The target was an FeS cluster biogenesis domain-containing protein from Enterococcus, possibly a single domain of it: MKITVDEAAKEKISAHLGAGKLLLLTFEDGVGAYSQHAMIHMQTQFSINIISSEMERTDYDEKIPSEIGDFWIKGYSKEDLQEEIRIKFNPRLSTFSLSGEGGMIDDNMGFIDFTKN

The starting design was a minibinder of 93 residues: GLEEILERIKEIRQRAREVFKRLIAEGKLPEPRNFRIGEQLYVAFVAVNEVRKELVEGKKAGEPEGSPRQRALIAIVEALIALMEELIELLEQ

This is the structural model for those sequences.
């Protein structure tokens, strides 16, 4: 599996990265430490998260390489992804999207940097 | 079987997400009936996802196909899917 990140998405995500940071692709199934836990978020399939390397990560036991580093995933969510997936950012709408060889997966992803208070 | 139930979970999750997206786009989610049913759908959505996690992790850990635990978890998922179908149909009215 691999993730391609377009230039606009790379700029936005990389601004949040740094030493001691980890990059997640979170399946928004309402399960686990970084999935959203409110009904309004049922419309979202995946989010991009930033965490510190010492934060809780028990369920994030698999990784997918990209040009900006590994995206860690909840391993059981692998079946909801594809072999070649792409993250894009639309600057006009300020939205991230996730797609694969089978088409669009999520046209309005979540984005949360959990390292910021 | 396991593969069939995993596909049915994908399908019901997609239906749930789509009805929620529609209600939000149409401004109808705050209506008390829709809000109440939506909360029930969300509880079922999280529950089915928790059981799916157990099924997938069990398979990866080598749980035999047709084990008593797997059969019990599949039965729970079937009940949750049936509930979600009813709640989605109510929201589509």
């Amino acid at each position: 599996m691999k993730i391609t990140v377009d230039e606009a998405a790379k700029e936005k995500i990389s601004a949040h990265l740094g030493a001691g940071k980890l990059l997640l692709l979170t399946f928004e199934d309402g399960v686990g430490a970084y999935s959203q836990h409110a009904m309004i978020h049922m419309q979202t399939q995946f989010s991009i998260n930033i965490i510190s390397s010492e934060m809780e990560r028990t369920d994030y036991d698999e990784k997918i390489p990209s040009e900006i580093g590994d995206f860690w995933i909840k391993g059981y969510s692998k079946e909801d992804l594809q072999e070649e997936i792409r993250i894009k950012f639309n600057p006009r709408l300020s939205t991230f999207s996730l797609s694969g060889e089978g088409g669009m997966i999520d046209d309005n992803m979540g984005f949360i940097d959990f390292t910021k208070n | 079987g396991l593969e069939e139930i995993l596909e049915r979970i994908k399908e019901i999750r997609q239906r749930a997400r789509e009805v929620f997206k529609r209600l939000i786009a149409e401004g109808k989610l705050p209506e008390p009936r829709n809000f109440r049913i939506g909360e029930q759908l969300y509880v079922a959505f999280v529950a089915v996802n928790e059981v799916r996690k157990e099924l997938v992790e069990g398979k990866k850990a080598g749980e035999p196909e047709g084990s008593p635990r797997q059969r019990a978890l599949i039965a729970i998922v079937e009940a949750l899917i049936a509930l979600m179908e009813e709640l989605i149909e109510l929201l589509e009215q």

The site had two main parts. The target's M39, I40 and M42 formed a nonpolar patch, covered by binder residues including F20, I24, F35, L41, Y42 and F45. Elsewhere, the target presented Y76 and the acidic E62, E79 and D80 to lysines and arginines on the binder's first two helices. All structures and binding outcomes described here were computed rather than measured.

The first round combined E50V and K53G in the second helix, and the model suggested that they greatly hindered recognition of the target. Binder E50 had rested against target V31, and binder K53 against target Y76, but their replacements only grazed these partners. Glycine offers no side chain to lay along an aromatic ring and tends to destabilize helices, which may have contributed.

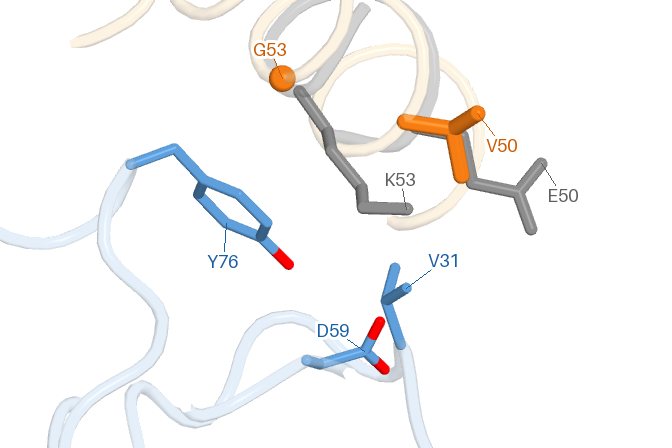
Binder mutations K53G and E50V beside target V31, D59 and Y76, with old side chains gray, new ones orange and target residues blue. Dashes in these pictures mark polar contacts in a single prediction; the description keeps to bonds found in a majority of the models.

Round 2 introduced R13G, E39D, Y42K and N49D, and the variant was predicted to bind far less tightly than the starting design. Binder R13 had formed a salt bridge with target D80, while binder Y42 and N49 had hydrogen-bonded to the target backbone at A38 and D29. Binder E39 had lain against target M39. The variant could not be placed reliably, and the loss could not be traced to any one mutation.

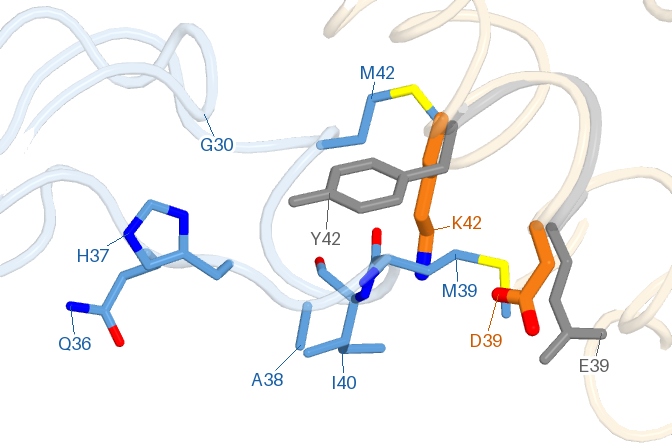
Y42K and E39D, laid onto the earlier design's pose, near target H37, A38, M39 and M42.

With R17V and Y42E in round 3, predicted affinity fell sharply. From the first helix, R17 had donated hydrogen bonds to the backbone of target E28, M42 and T44, and from the second, Y42 had covered target H37, A38, M39 and M42. No dependable complex emerged. A valine side chain cannot donate such bonds, and glutamate is a poor substitute for a ring against methionines.

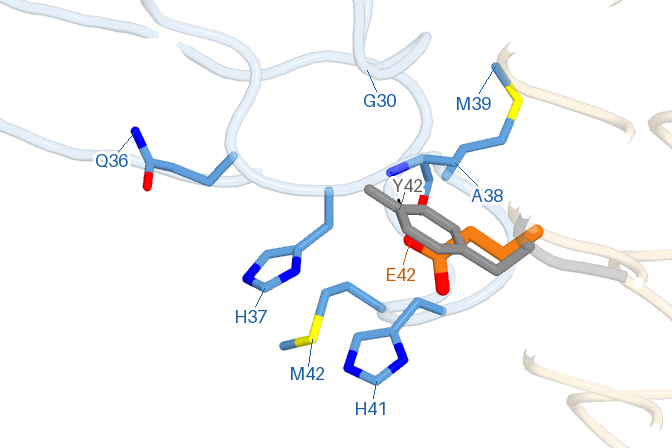
Y42E with target H37, A38, M39 and M42.

The mutations of round 4, K59R and L90E, were classed by the prediction as affinity-enhancing. In the second helix, K59 had made no lasting contact, whereas R59 formed a salt bridge with target E79, plausibly helped by arginine's longer reach. Position 90, in the third helix, stayed out of the interface. The new bridge was the likelier cause, though it was not tested alone, and both mutations were carried forward.

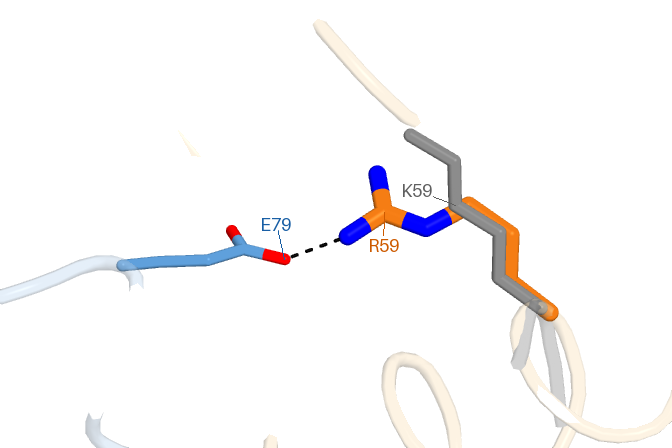
K59R with target E79.

When L6Y, Y42M, R59I and K60N were assessed in round 5, the modelled binder badly underperformed the best design so far. Binder L6 had no regular partner, but R59 had paired with target E79, and binder K60 with target D61 and E62. Removing both positive charges along with the ring at position 42 probably weakened both parts of the interface, and no binding mode could be assigned with confidence.

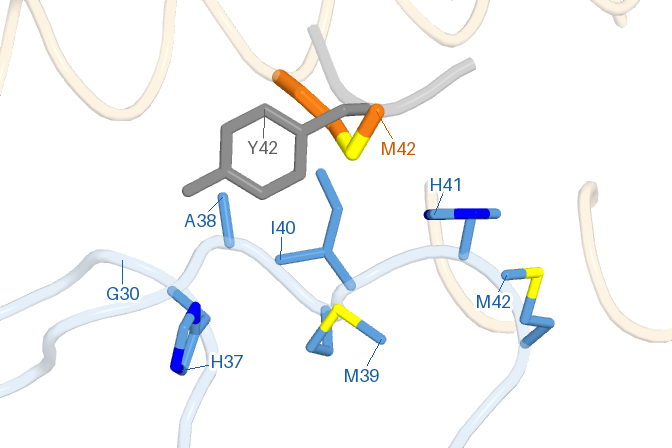
Y42M near target H37, A38, M39 and M42.

In round 6, V46P and K53R appeared in the model to leave the binder worse at binding. R53 kept the lysine's contact with target Y76, and P46, like the valine, only brushed the target. Binder R17 gained a hydrogen bond to the backbone of target H41 but left target Q43, and binder F35 and E39 lost target M39. Proline may have distorted the second helix, which carried those last two binder residues.

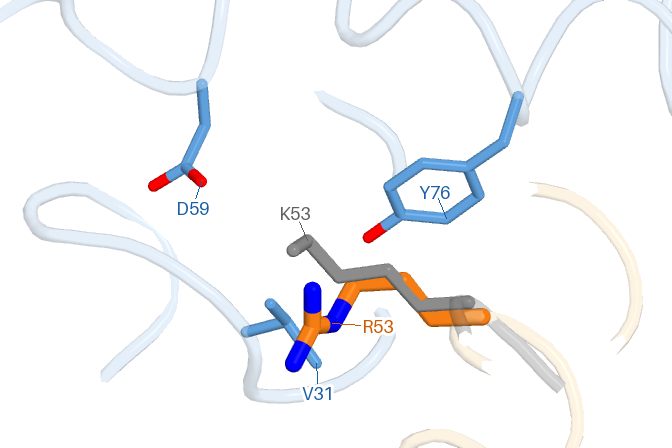
K53R beside target V31, D59 and Y76.

Round 7 placed Q14L and I24W in the first helix, and the model suggested that they hindered recognition. Position 14 remained at the fringe of target Q45, while W24 met target I40 and Q43 just as isoleucine had. The larger ring found no new partner, but the contacts did not explain the decline.

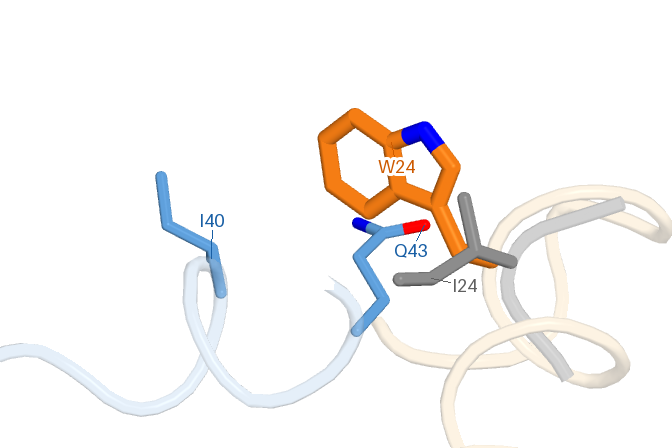
I24W with target I40 and Q43.

The F35T and F45E variant of round 8 was expected to bind less tightly than the best design so far. T35 lost the phenylalanine's contact with target M39, and position 45 exchanged target D29 and M42 for I40. The binder shifted, bringing its A16 and F20 against target I40 and breaking the hydrogen bond from its K10 to the backbone of target E79. Polar side chains seemed less suited than rings to the methionine patch.

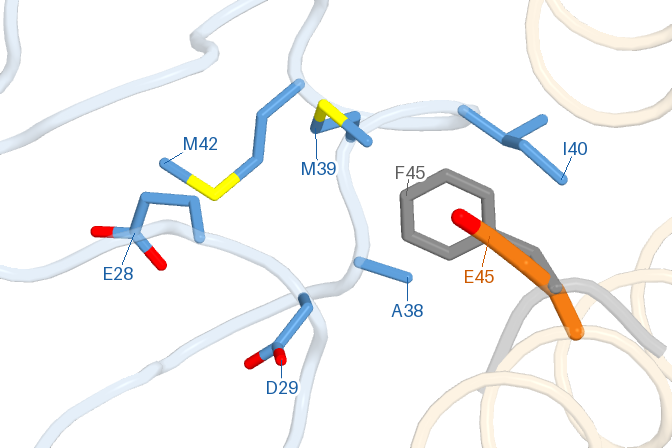
F45E near target D29, M39, I40 and M42.

Round 9 brought V19L and R52Y, and predicted affinity rose. In the second helix, R52 had bonded to the backbone of target Y76 and paired with target D80. Y52 instead lay against target Y76 and E79 and hydrogen-bonded to D80, while binder K10 gained a salt bridge with target E79. Position 19 stayed outside the interface. Tyrosine can supply both a flat surface and a hydrogen bond, though the benefit may also have been indirect. Both mutations were kept.

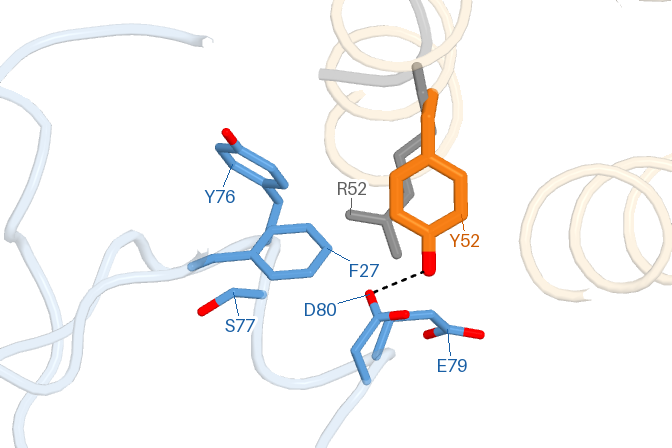
R52Y with target F27, Y76, E79 and D80.

K21E and L41K, in round 10, were classed as strongly affinity-reducing in the prediction. Binder K21 had contacted target Q43 and paired with target D107, whereas E21 merely skimmed target M42. K41 lost the leucine's nonpolar contact with that methionine. The binder moved, parting its K10 from target E79 and its F20 from target M39. Either the charge reversal near an aspartate or the new charge at the nonpolar patch could have been responsible.

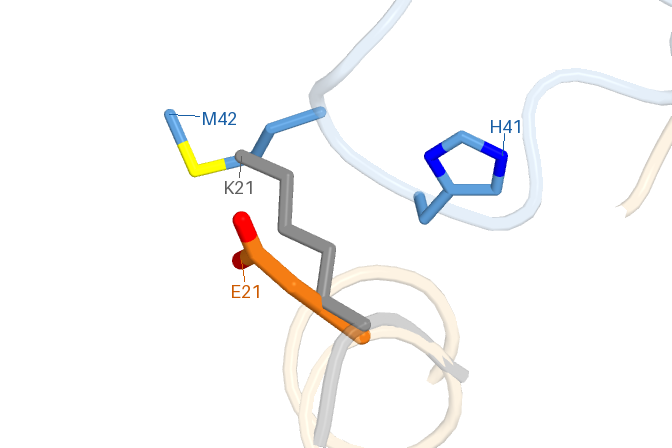
K21E near target H41 and M42, with the old binder laid onto the new pose.

Round 11 assessed K21S and R59I, and the binder was computed to underperform the best design so far. S21 hydrogen-bonded to target Q43, but the salt bridges to target D107 and E79 were both gone, and binder L41 slipped off target M42. A neutral hydrogen bond apparently did not make up for these losses.

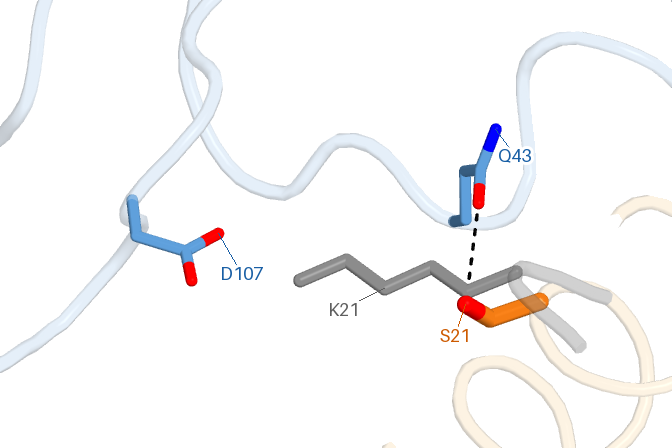
K21S with target Q43 and D107.

In round 12, L6R, F20M, F35A and K60E left the modelled binder much worse at binding. Binder L6 had only brushed target E79, but both phenylalanines had met target M39, F20 had also met target M42, and binder K60 had paired with target E62. The variant had no trustworthy placement. Thinner nonpolar cover and repulsion between glutamates were both plausible causes.

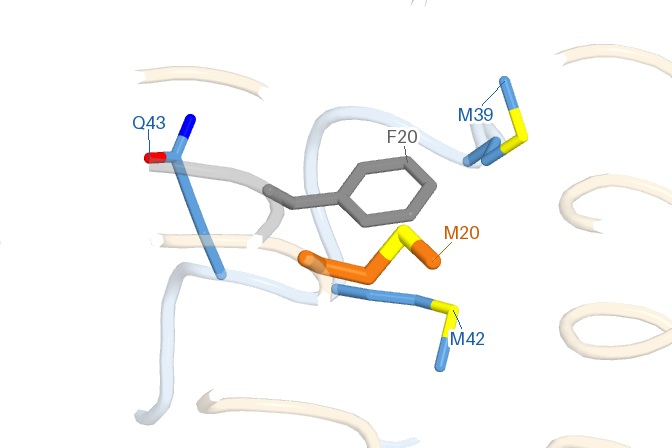
F20M beside target M39, M42 and Q43.

For R22K and V77A in round 13, the model suggested little effect on recognition. These positions, in the first and third helices, had no persistent contact with the target before or after. Binder R17 lost its contact with target Q43 at no evident cost, and the mutations were not retained.

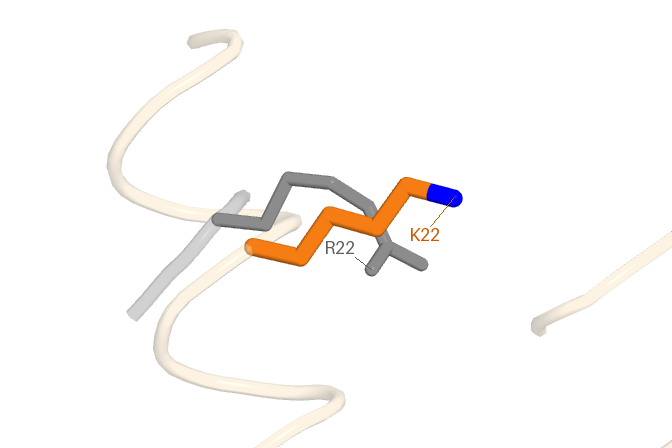
R22K, with no target residue close enough to draw.

The round 14 variant, carrying I76R and V77A, was predicted to bind about as tightly as the best design so far. Both positions lay in the third helix and out of contact with the target, which probably explained why a new charge and a smaller side chain were tolerated. This pair was also set aside.

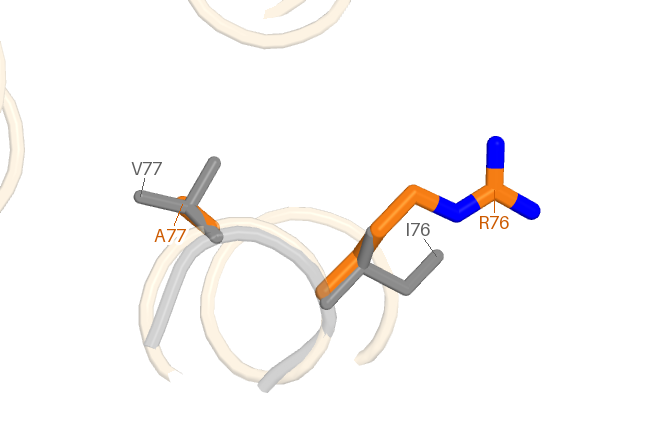
I76R and V77A, with no target residue near enough to show.

With R22K and V48L in round 15, predicted affinity stayed about the same, and the variant was not adopted. Both mutations preserved the character of the side chain. Although position 48 belonged to the second helix, which supplied much of the interface, neither valine nor leucine there engaged the target.

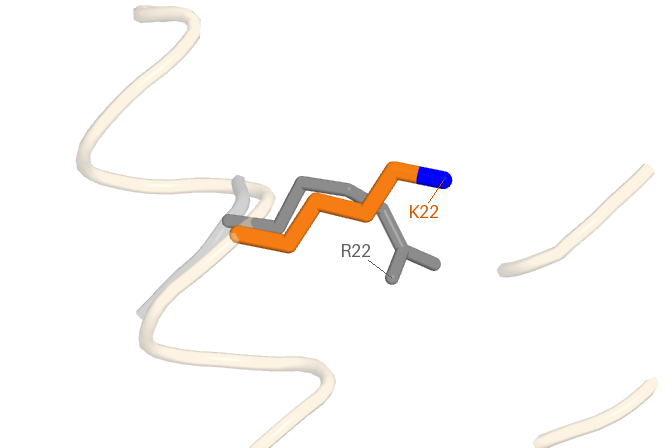
R22K, with no target residue within drawing range.

Round 16 paired V46H with K53M, a combination predicted to be strongly affinity-reducing. In the best design so far, V46 sat against target G30 and K53 against target Y76. The variant gave no reliable complex. Histidine may have been too bulky or polar for a close approach to the target loop, although the lost charge at position 53 could also have mattered.

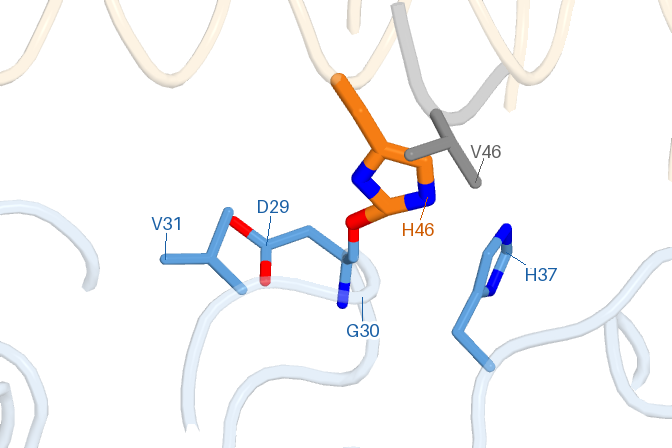
V46H near target D29, G30, V31 and H37.

When E50K and Y52A were assessed in round 17, the modelled binder performed much like the best design so far, which was retained. K50 only grazed target V31, and A52 gave up the tyrosine's contacts with target Y76, E79 and D80. Binder Y42 also lost its hydrogen bond to target A38, while binder A16 gained contact with target M42. These changes did not account for the even result, which cautioned against treating Y52 as essential.

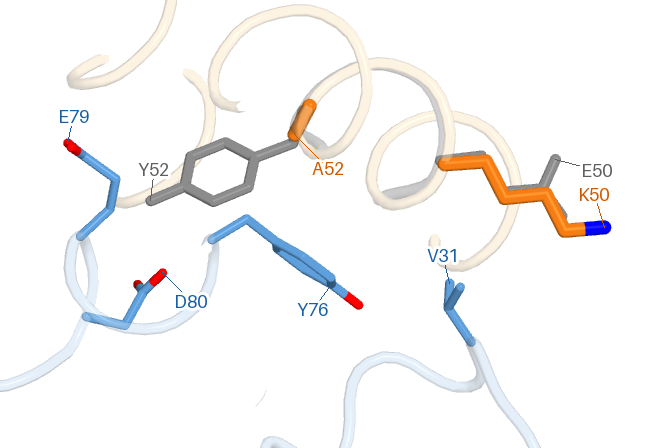
Y52A and E50K with target V31, Y76, E79 and D80.

In round 18, R17L and R59K appeared in the model to make the binder worse at binding. By this stage binder R17 lay against target Q43 and Q45 without its original backbone hydrogen bonds, and leucine kept only the Q45 contact. Restoring lysine at position 59 removed the salt bridge to target E79. This fitted a preference for arginine there, although R17L may have shared the cost.

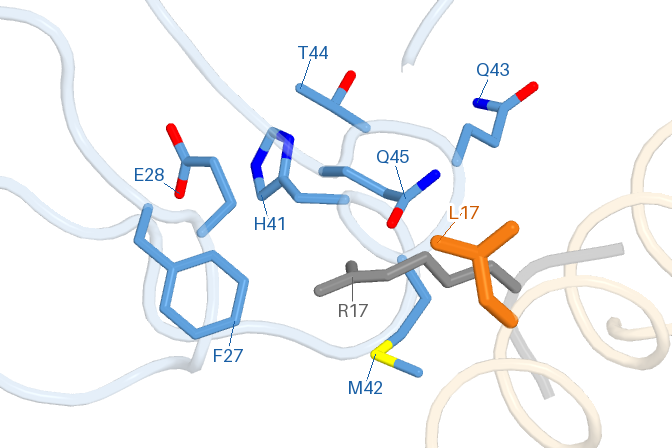
R17L near target E28, M42, Q43, T44 and Q45.

Round 19 introduced E11A, F20L, Q40R and I76R, and the model suggested that they enhanced recognition. In the first helix, F20 had contacted target M39 and M42, and L20 kept both while reaching target I40 and Q43. Binder E57 also came against target Y76. The other mutated positions stayed outside the interface, so a better fit of the branched leucine to the patch was a reasonable but unproven explanation. All four mutations were kept.

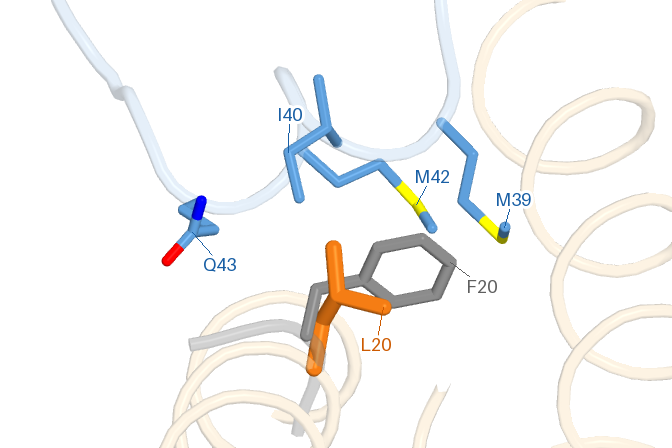
F20L with target M39, I40, M42 and Q43.

That variant was the best design overall and was predicted to bind far better than the start, with a confidently modelled interface. It carried E11A, V19L, F20L, Q40R, R52Y, K59R, I76R and L90E.

Its sequence was: GLEEILERIKAIRQRARELLKRLIAEGKLPEPRNFRIGERLYVAFVAVNEVYKELVEGRKAGEPEGSPRQRALIARVEALIALMEELIEELEQ

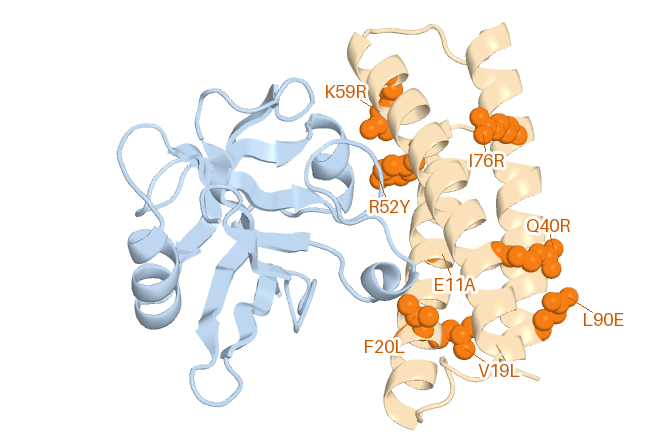
The whole final complex, with the target pale blue, the binder pale orange and side chains that differ from the start as orange spheres.

The predictions favored a binder that covered the target's M39, I40 and M42 with nonpolar and aromatic side chains, here L20, I24, F35, L41, Y42 and F45, and that reached the target backbone with hydrogen bonds from Y42 and N49. They also favored positive charges opposite the target's acids: binder K10 and R59 at target E79, binder R13 at target D80, binder K21 at target D107 and binder K60 at target E62. The best design kept a long arginine at position 17, a compact valine at 46 against target G30, and a lysine at 53 along target Y76. Tyrosine suited position 52 but seemed dispensable, and the third helix tolerated the changes tried.

Because mutations always came in groups, the warnings applied to combinations. The predictions disfavored those that put charged or small residues at the methionine patch, removed the ring of binder Y42, neutralized or reversed the binder's charges at positions 13, 21, 59 or 60, added bulk at positions 24 or 46, or placed glycine or proline in the second helix.